Side-chain recognition between a helical minibinder and a DNA-binding protein

The target is a DNA-binding protein, or possibly one domain of it, with this sequence: MTPNYYDWAVKYLDNATIDMNAHETINYLREVSHYGAKGRKRLNTDIHFFVTNVFDNHHQDILQALLTIPNAGIMMATWKDDFKEEAVCYVFEIVAGIMADELEEALKN

Its binding site is largely helical, a surface of aromatic and aliphatic side chains accompanied by several acidic ones. No experiment stands behind what follows: structures and binding effects alike are computational predictions.

The starting binder has 75 residues and three helices: SDREELRRIFEAAQRLVESGASRELVIAILAIVAVGIRRRARERRERGEEDPEEEEEDEELEEEVRELARSFLRQ

The binder's first helix lies against target Ile69 and Met75. Its second runs from target Tyr5 past Phe55 and Trp79 to Tyr90, and its third covers target Ile94 and Ile98. Each variant is compared with the working design, the best so far, and its swaps are kept only if it improves on that design.

With I27W and A69Y, predicted affinity is lower. Binder Ile27 originally rests on target Tyr5 and Val91, and binder Ala69 on target Ile94. The variant cannot be placed reliably; one or both rings may be too large for the space.

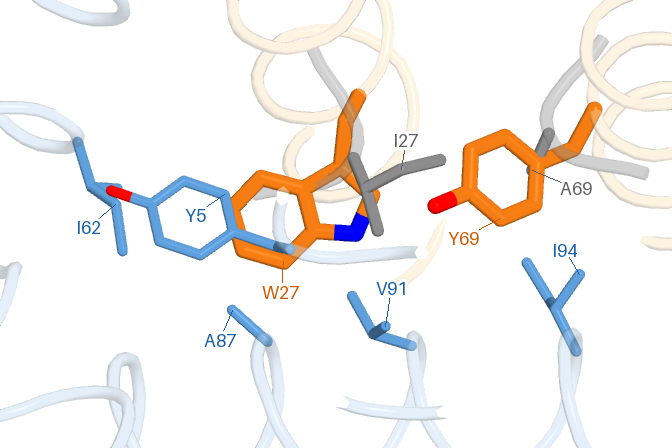
I27W and A69Y near target Tyr5, Val91 and Ile94, with old side chains gray, new ones orange and target residues blue. Throughout, dashed lines are the polar contacts of just the one model drawn; only those that persist from model to model count as bonds in the text.

R23Q and A31L also lower predicted affinity. Binder Arg23 only grazes target Tyr6, whereas binder Ala31 sits against target Ala87 and Tyr90. Leucine could hold the helices apart there, though the modelled complex is too uncertain to show it.

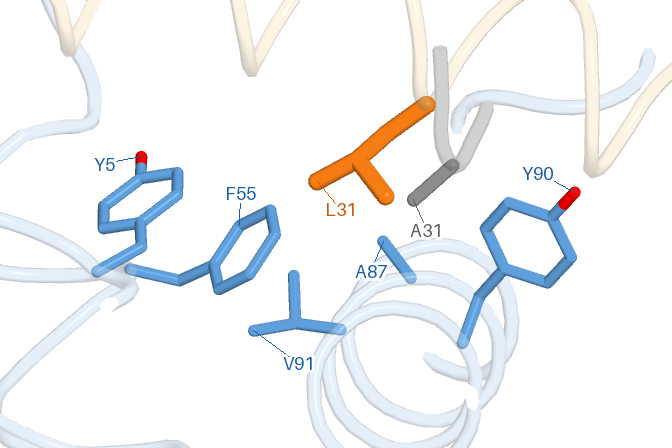
A31L beside target Ala87 and Tyr90.

Pairing A12L with R38N gives lower predicted affinity and no dependable binding geometry. Leucine adds bulk where binder Ala12 meets target Ile69. Asparagine, short and neutral, cannot reproduce binder Arg38, which lies along target Tyr90 and forms a salt bridge to Glu93.

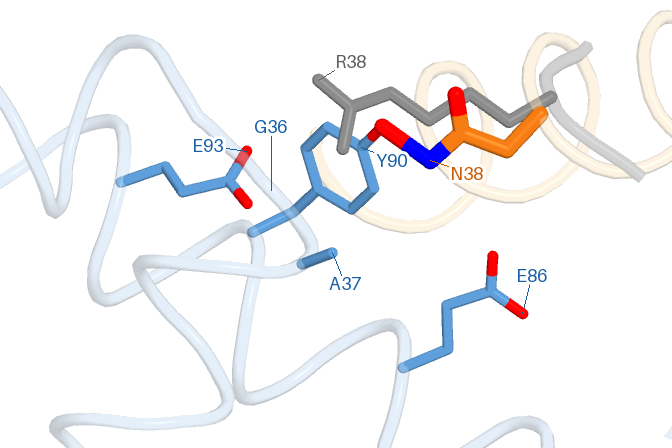
R38N near target Tyr90 and Glu93.

For I27L, V35A and V65A together, predicted affinity is lower. In the binder, Leu27 keeps target Val91 but loses Tyr5, Ala35 loses target Glu86, and Ala65 scarcely reaches target Tyr90. Binder Arg39 also loses its salt bridges. A new hydrogen bond from the binder backbone to target Tyr90 apparently cannot offset these losses.

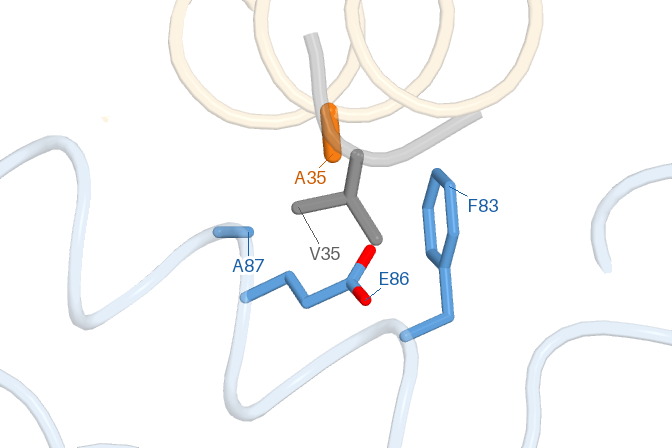
V35A facing target Phe83, Glu86 and Ala87.

The E24L and R42N variant has lower predicted affinity. Binder Leu24 trades target Asn4 for His58 and Ile62, while neighboring binder residues lose Ile62. Binder Asn42 gives up arginine's salt bridge to target Glu86 and finds no lasting partner. Either the rearranged packing or the missing charge pair could be responsible.

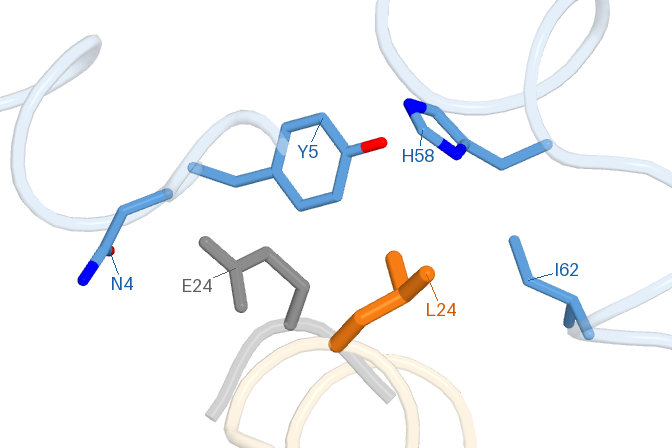
E24L among target Tyr5, His58 and Ile62.

Combining R8H with E24S lowers predicted affinity as well. Binder position 8 remains marginal to the interface. Binder Ser24 hydrogen-bonds to the backbone of target Tyr5 but loses Asn4, and contacts with target Ala65 and Ile98 are lost elsewhere. The hydrogen bond seems a poor exchange for that packing.

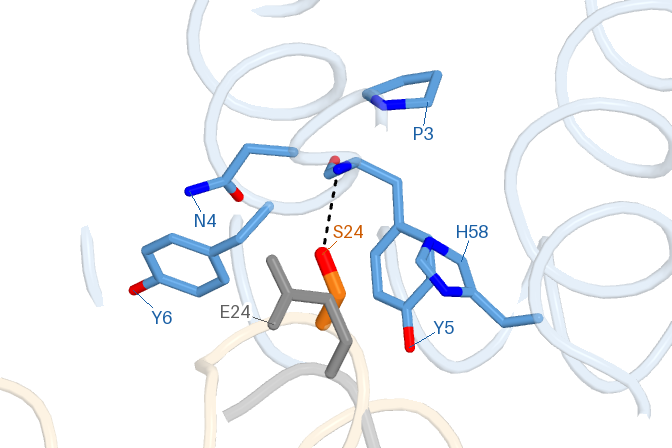
E24S near target Asn4 and Tyr5.

With I9M and A28S, predicted affinity is higher. The flexible binder Met9 keeps target Ile69 and exchanges Met75 for Leu66. Binder Ser28 is small enough to fit against target Phe55 and Ile62, as alanine does. Packing also spreads, with binder Arg8, Ile32 and Leu73 reaching target Ile69, Phe55 and Ile94, respectively. Neither swap can be credited alone, and both enter the working design.

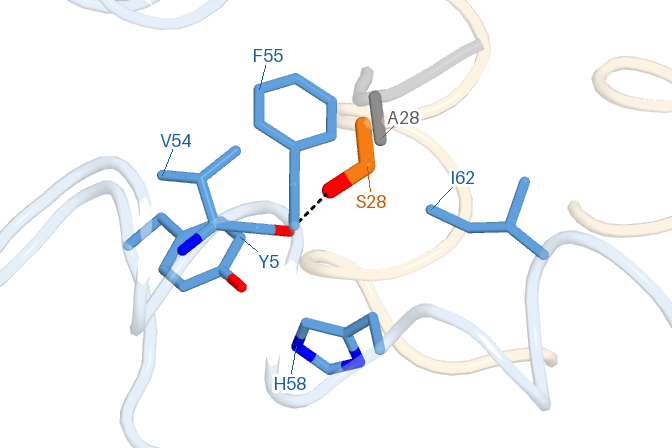
A28S among target Tyr5, Phe55 and Ile62.

L6F and A34P make predicted affinity much lower. The contacts offer little explanation: binder Phe6 meets target Met75 more fully, binder Pro34 still touches target Tyr90, and changes elsewhere are mixed. Proline lacks the amide hydrogen needed for helical hydrogen bonding, so it plausibly disturbs the second helix.

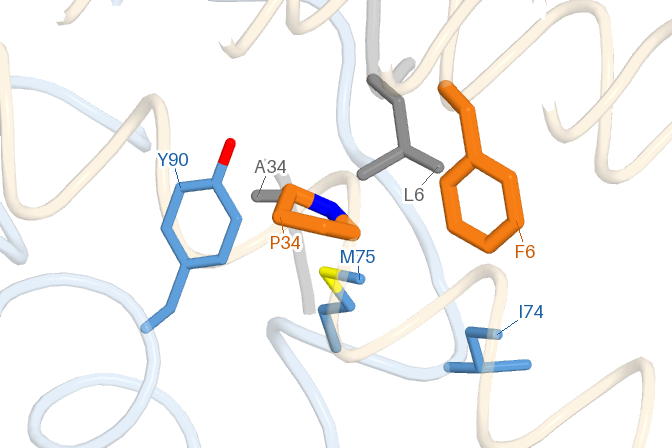
L6F and A34P with target Met75 and Tyr90.

When R8M accompanies I29F, predicted affinity is lower. Binder position 8 shifts from target Ile69 to Pro70. Binder Phe29 adds target Ala65 to the existing Leu66 contact, but binder Met9 loses that same leucine. The ring may be gaining surface at its neighbor's expense.

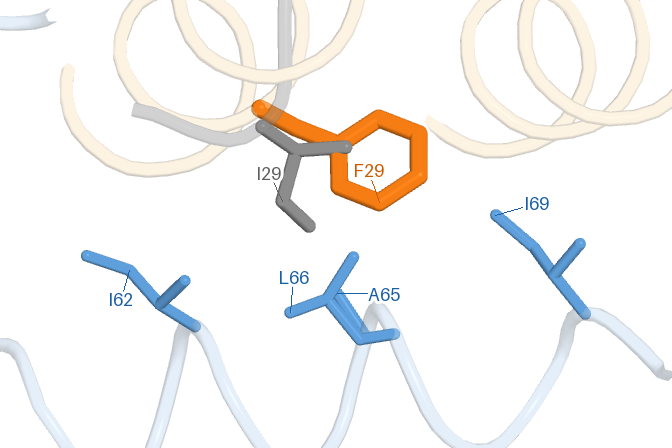
I29F beside target Ala65 and Leu66.

E24R with I32T yields much lower predicted affinity. Binder Arg24 hydrogen-bonds to target His58, replacing glutamate's bonds to the backbone of target Asn4 and Tyr5. Binder Ile32 nestles among target Phe55, Ile62, Trp79 and Phe83, whereas threonine merely brushes Trp79. A smaller, polar residue in this hydrophobic pocket is a likely cost, although the swaps are not separated.

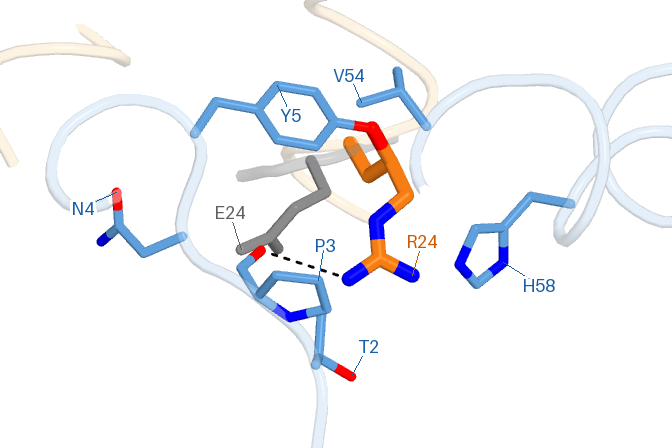
E24R near target Thr2, Tyr5 and His58.

For S28L and R38L, predicted affinity is again much lower, and the binder's placement becomes uncertain. Leucine may overfill the space that binder Ser28 occupies against target Phe55 and Ile62. At binder position 38, it removes the charge that pairs with target Glu93.

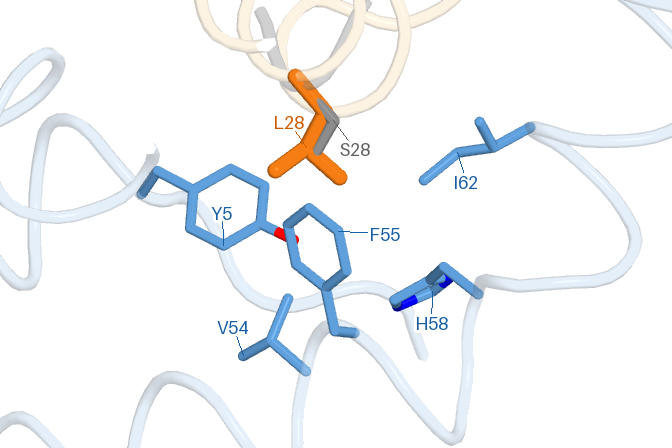
S28L among target Phe55, His58 and Ile62.

E5D and R23Y leave predicted affinity about the same. Binder Asp5 preserves the hydrogen bond to target Asn71 while trading Met75 for Ile69. Binder Tyr23 settles on target Asn4 and Tyr5, where arginine makes little contact. With packing both gained and lost elsewhere, the effects may cancel, and the swaps are not kept.

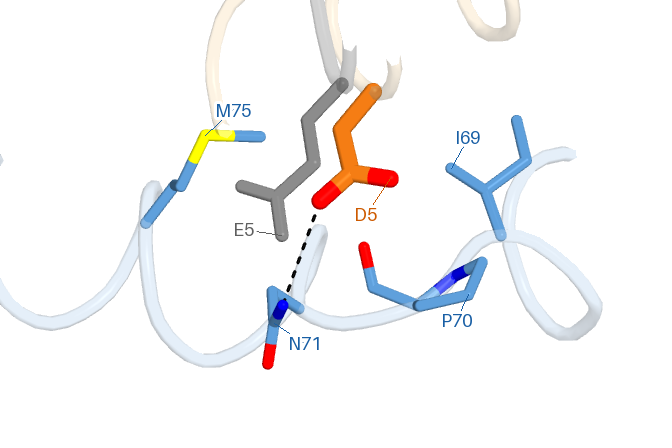
E5D near target Ile69, Asn71 and Met75.

The L25K and A34F variant has much lower predicted affinity, with no trustworthy bound arrangement. Binder Leu25 normally contacts target Asp61 and Ile62; lysine might suit the acid but would bring charge to a partly nonpolar surface. Phenylalanine may crowd the close approach of binder Ala34 to target Tyr90.

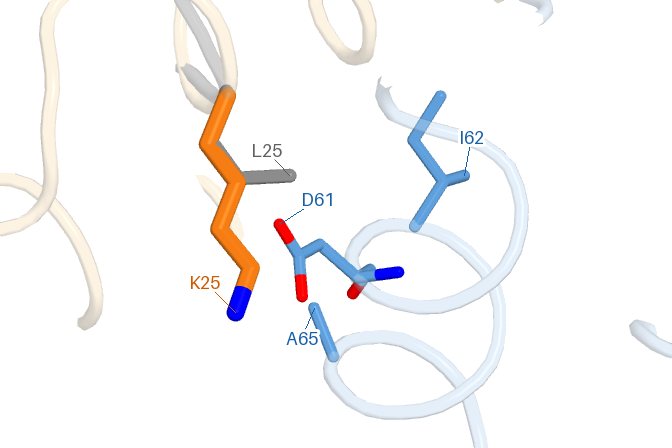
L25K laid onto the earlier design's pose, beside target Asp61, Ile62 and Ala65.

E5V and R8Q give higher predicted affinity. Binder Val5 surrenders the hydrogen bond to target Asn71 but still packs against Asn71 and Met75, and adds Ala72. Binder Gln8 keeps target Ile69. Elsewhere, binder Asp2, Glu24 and Arg39 gain target Met75, Val54 and Trp79, respectively. Nonpolar packing may suit this edge better than an exposed hydrogen bond, though either swap could contribute. Both join the working design.

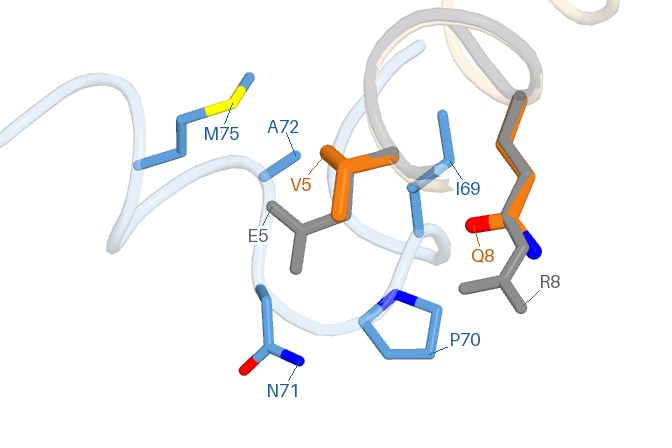
E5V and R8Q against target Ile69, Asn71, Ala72 and Met75.

After V17A and L25V, predicted affinity is essentially unchanged. Binder position 17 has no persistent target partner in either form. Binder Val25 retains target Asp61 and Ile62 and adds His58, suggesting that a shorter aliphatic group suffices. The working design stays as it is.

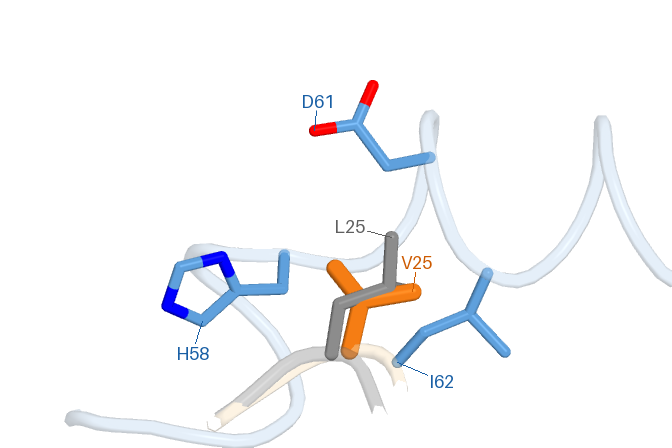
L25V beside target His58, Asp61 and Ile62.

E24M and I32L likewise make little difference to predicted affinity. Binder Met24 loses the hydrogen bond to the backbone of target Tyr5 but adds packing on Asn4. Binder Leu32 keeps target Phe55 and Met76 and exchanges Trp79 for Phe83, so the pocket appears to remain filled. Neither swap is carried forward.

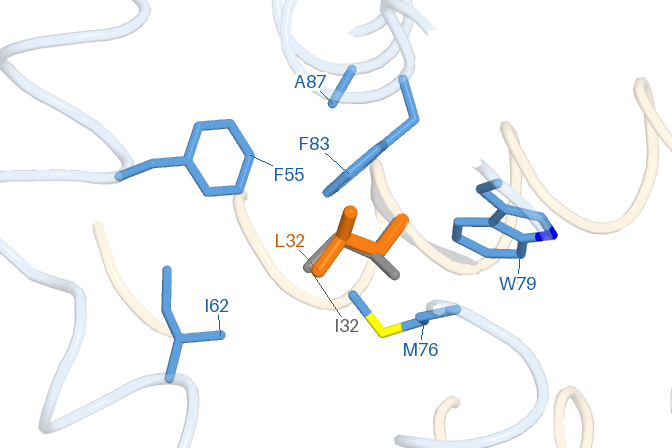
I32L among target Phe55, Met76, Trp79 and Phe83.

With V17A, A69I and L73I, predicted affinity is higher, and all three are kept. Binder Ala69 hardly reaches target Ile94, whereas isoleucine engages both Ile94 and Tyr90. Binder Ile73 retains target Tyr6 but releases Ile94, and binder Ala17 has no steady contact. Target Tyr90 loses binder Ala31 and Val65 but gains a hydrogen bond from binder Glu62. Filling the gap at position 69 is a plausible source of the gain, but no variant isolates it.

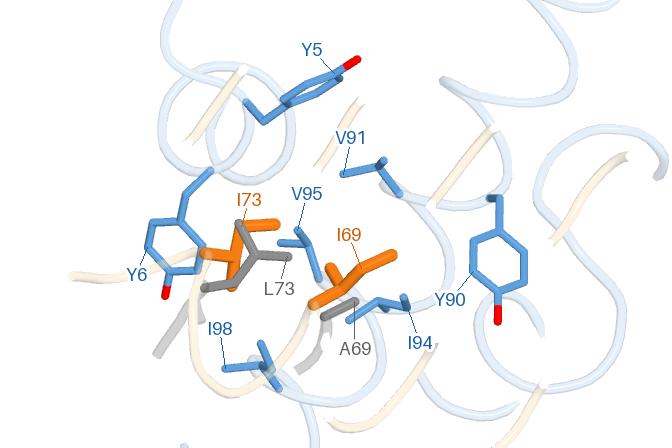
A69I and L73I near target Tyr6, Tyr90 and Ile94.

This variant is the best overall, with much higher predicted affinity than the start. It carries E5V, R8Q, I9M, V17A, A28S, A69I and L73I: SDREVLRQMFEAAQRLAESGASRELVISILAIVAVGIRRRARERRERGEEDPEEEEEDEELEEEVRELIRSFIRQ

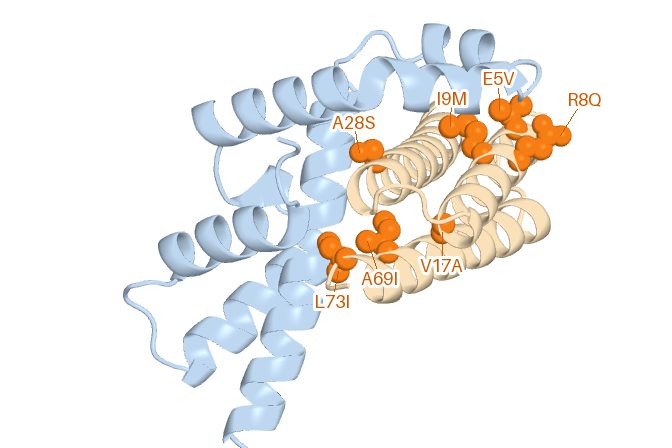
The final complex, with the target pale blue, the binder pale orange and side chains that differ from the start as orange spheres.

The predictions favor a binder whose second helix carries a closely fitted, largely hydrophobic center. Binder position 32 takes isoleucine or leucine in the aromatic pocket around target Phe55, and position 25 takes leucine or valine against target Ile62. Binder positions 27 and 35 retain isoleucine and valine, while 28, 31 and 34 stay small; in the best design, binder Ser28 hydrogen-bonds to target Tyr5. Binder position 24 accommodates glutamate or methionine.

On the flanks, the favored designs place moderately sized nonpolar residues at binder positions 5 and 9, along the target stretch from Leu66 to Met75, and at 69 and 73, against target Tyr90, Ile94 and Tyr6. They keep binder arginines 38, 39, 42, 70 and 74 opposite the target's acids. Because the swaps come in groups, the cautions are inferences: avoid bulk where the helices approach closely, proline within the second helix, a polar residue in the aromatic pocket, and loss of the salt bridges to target Glu86 and Glu93.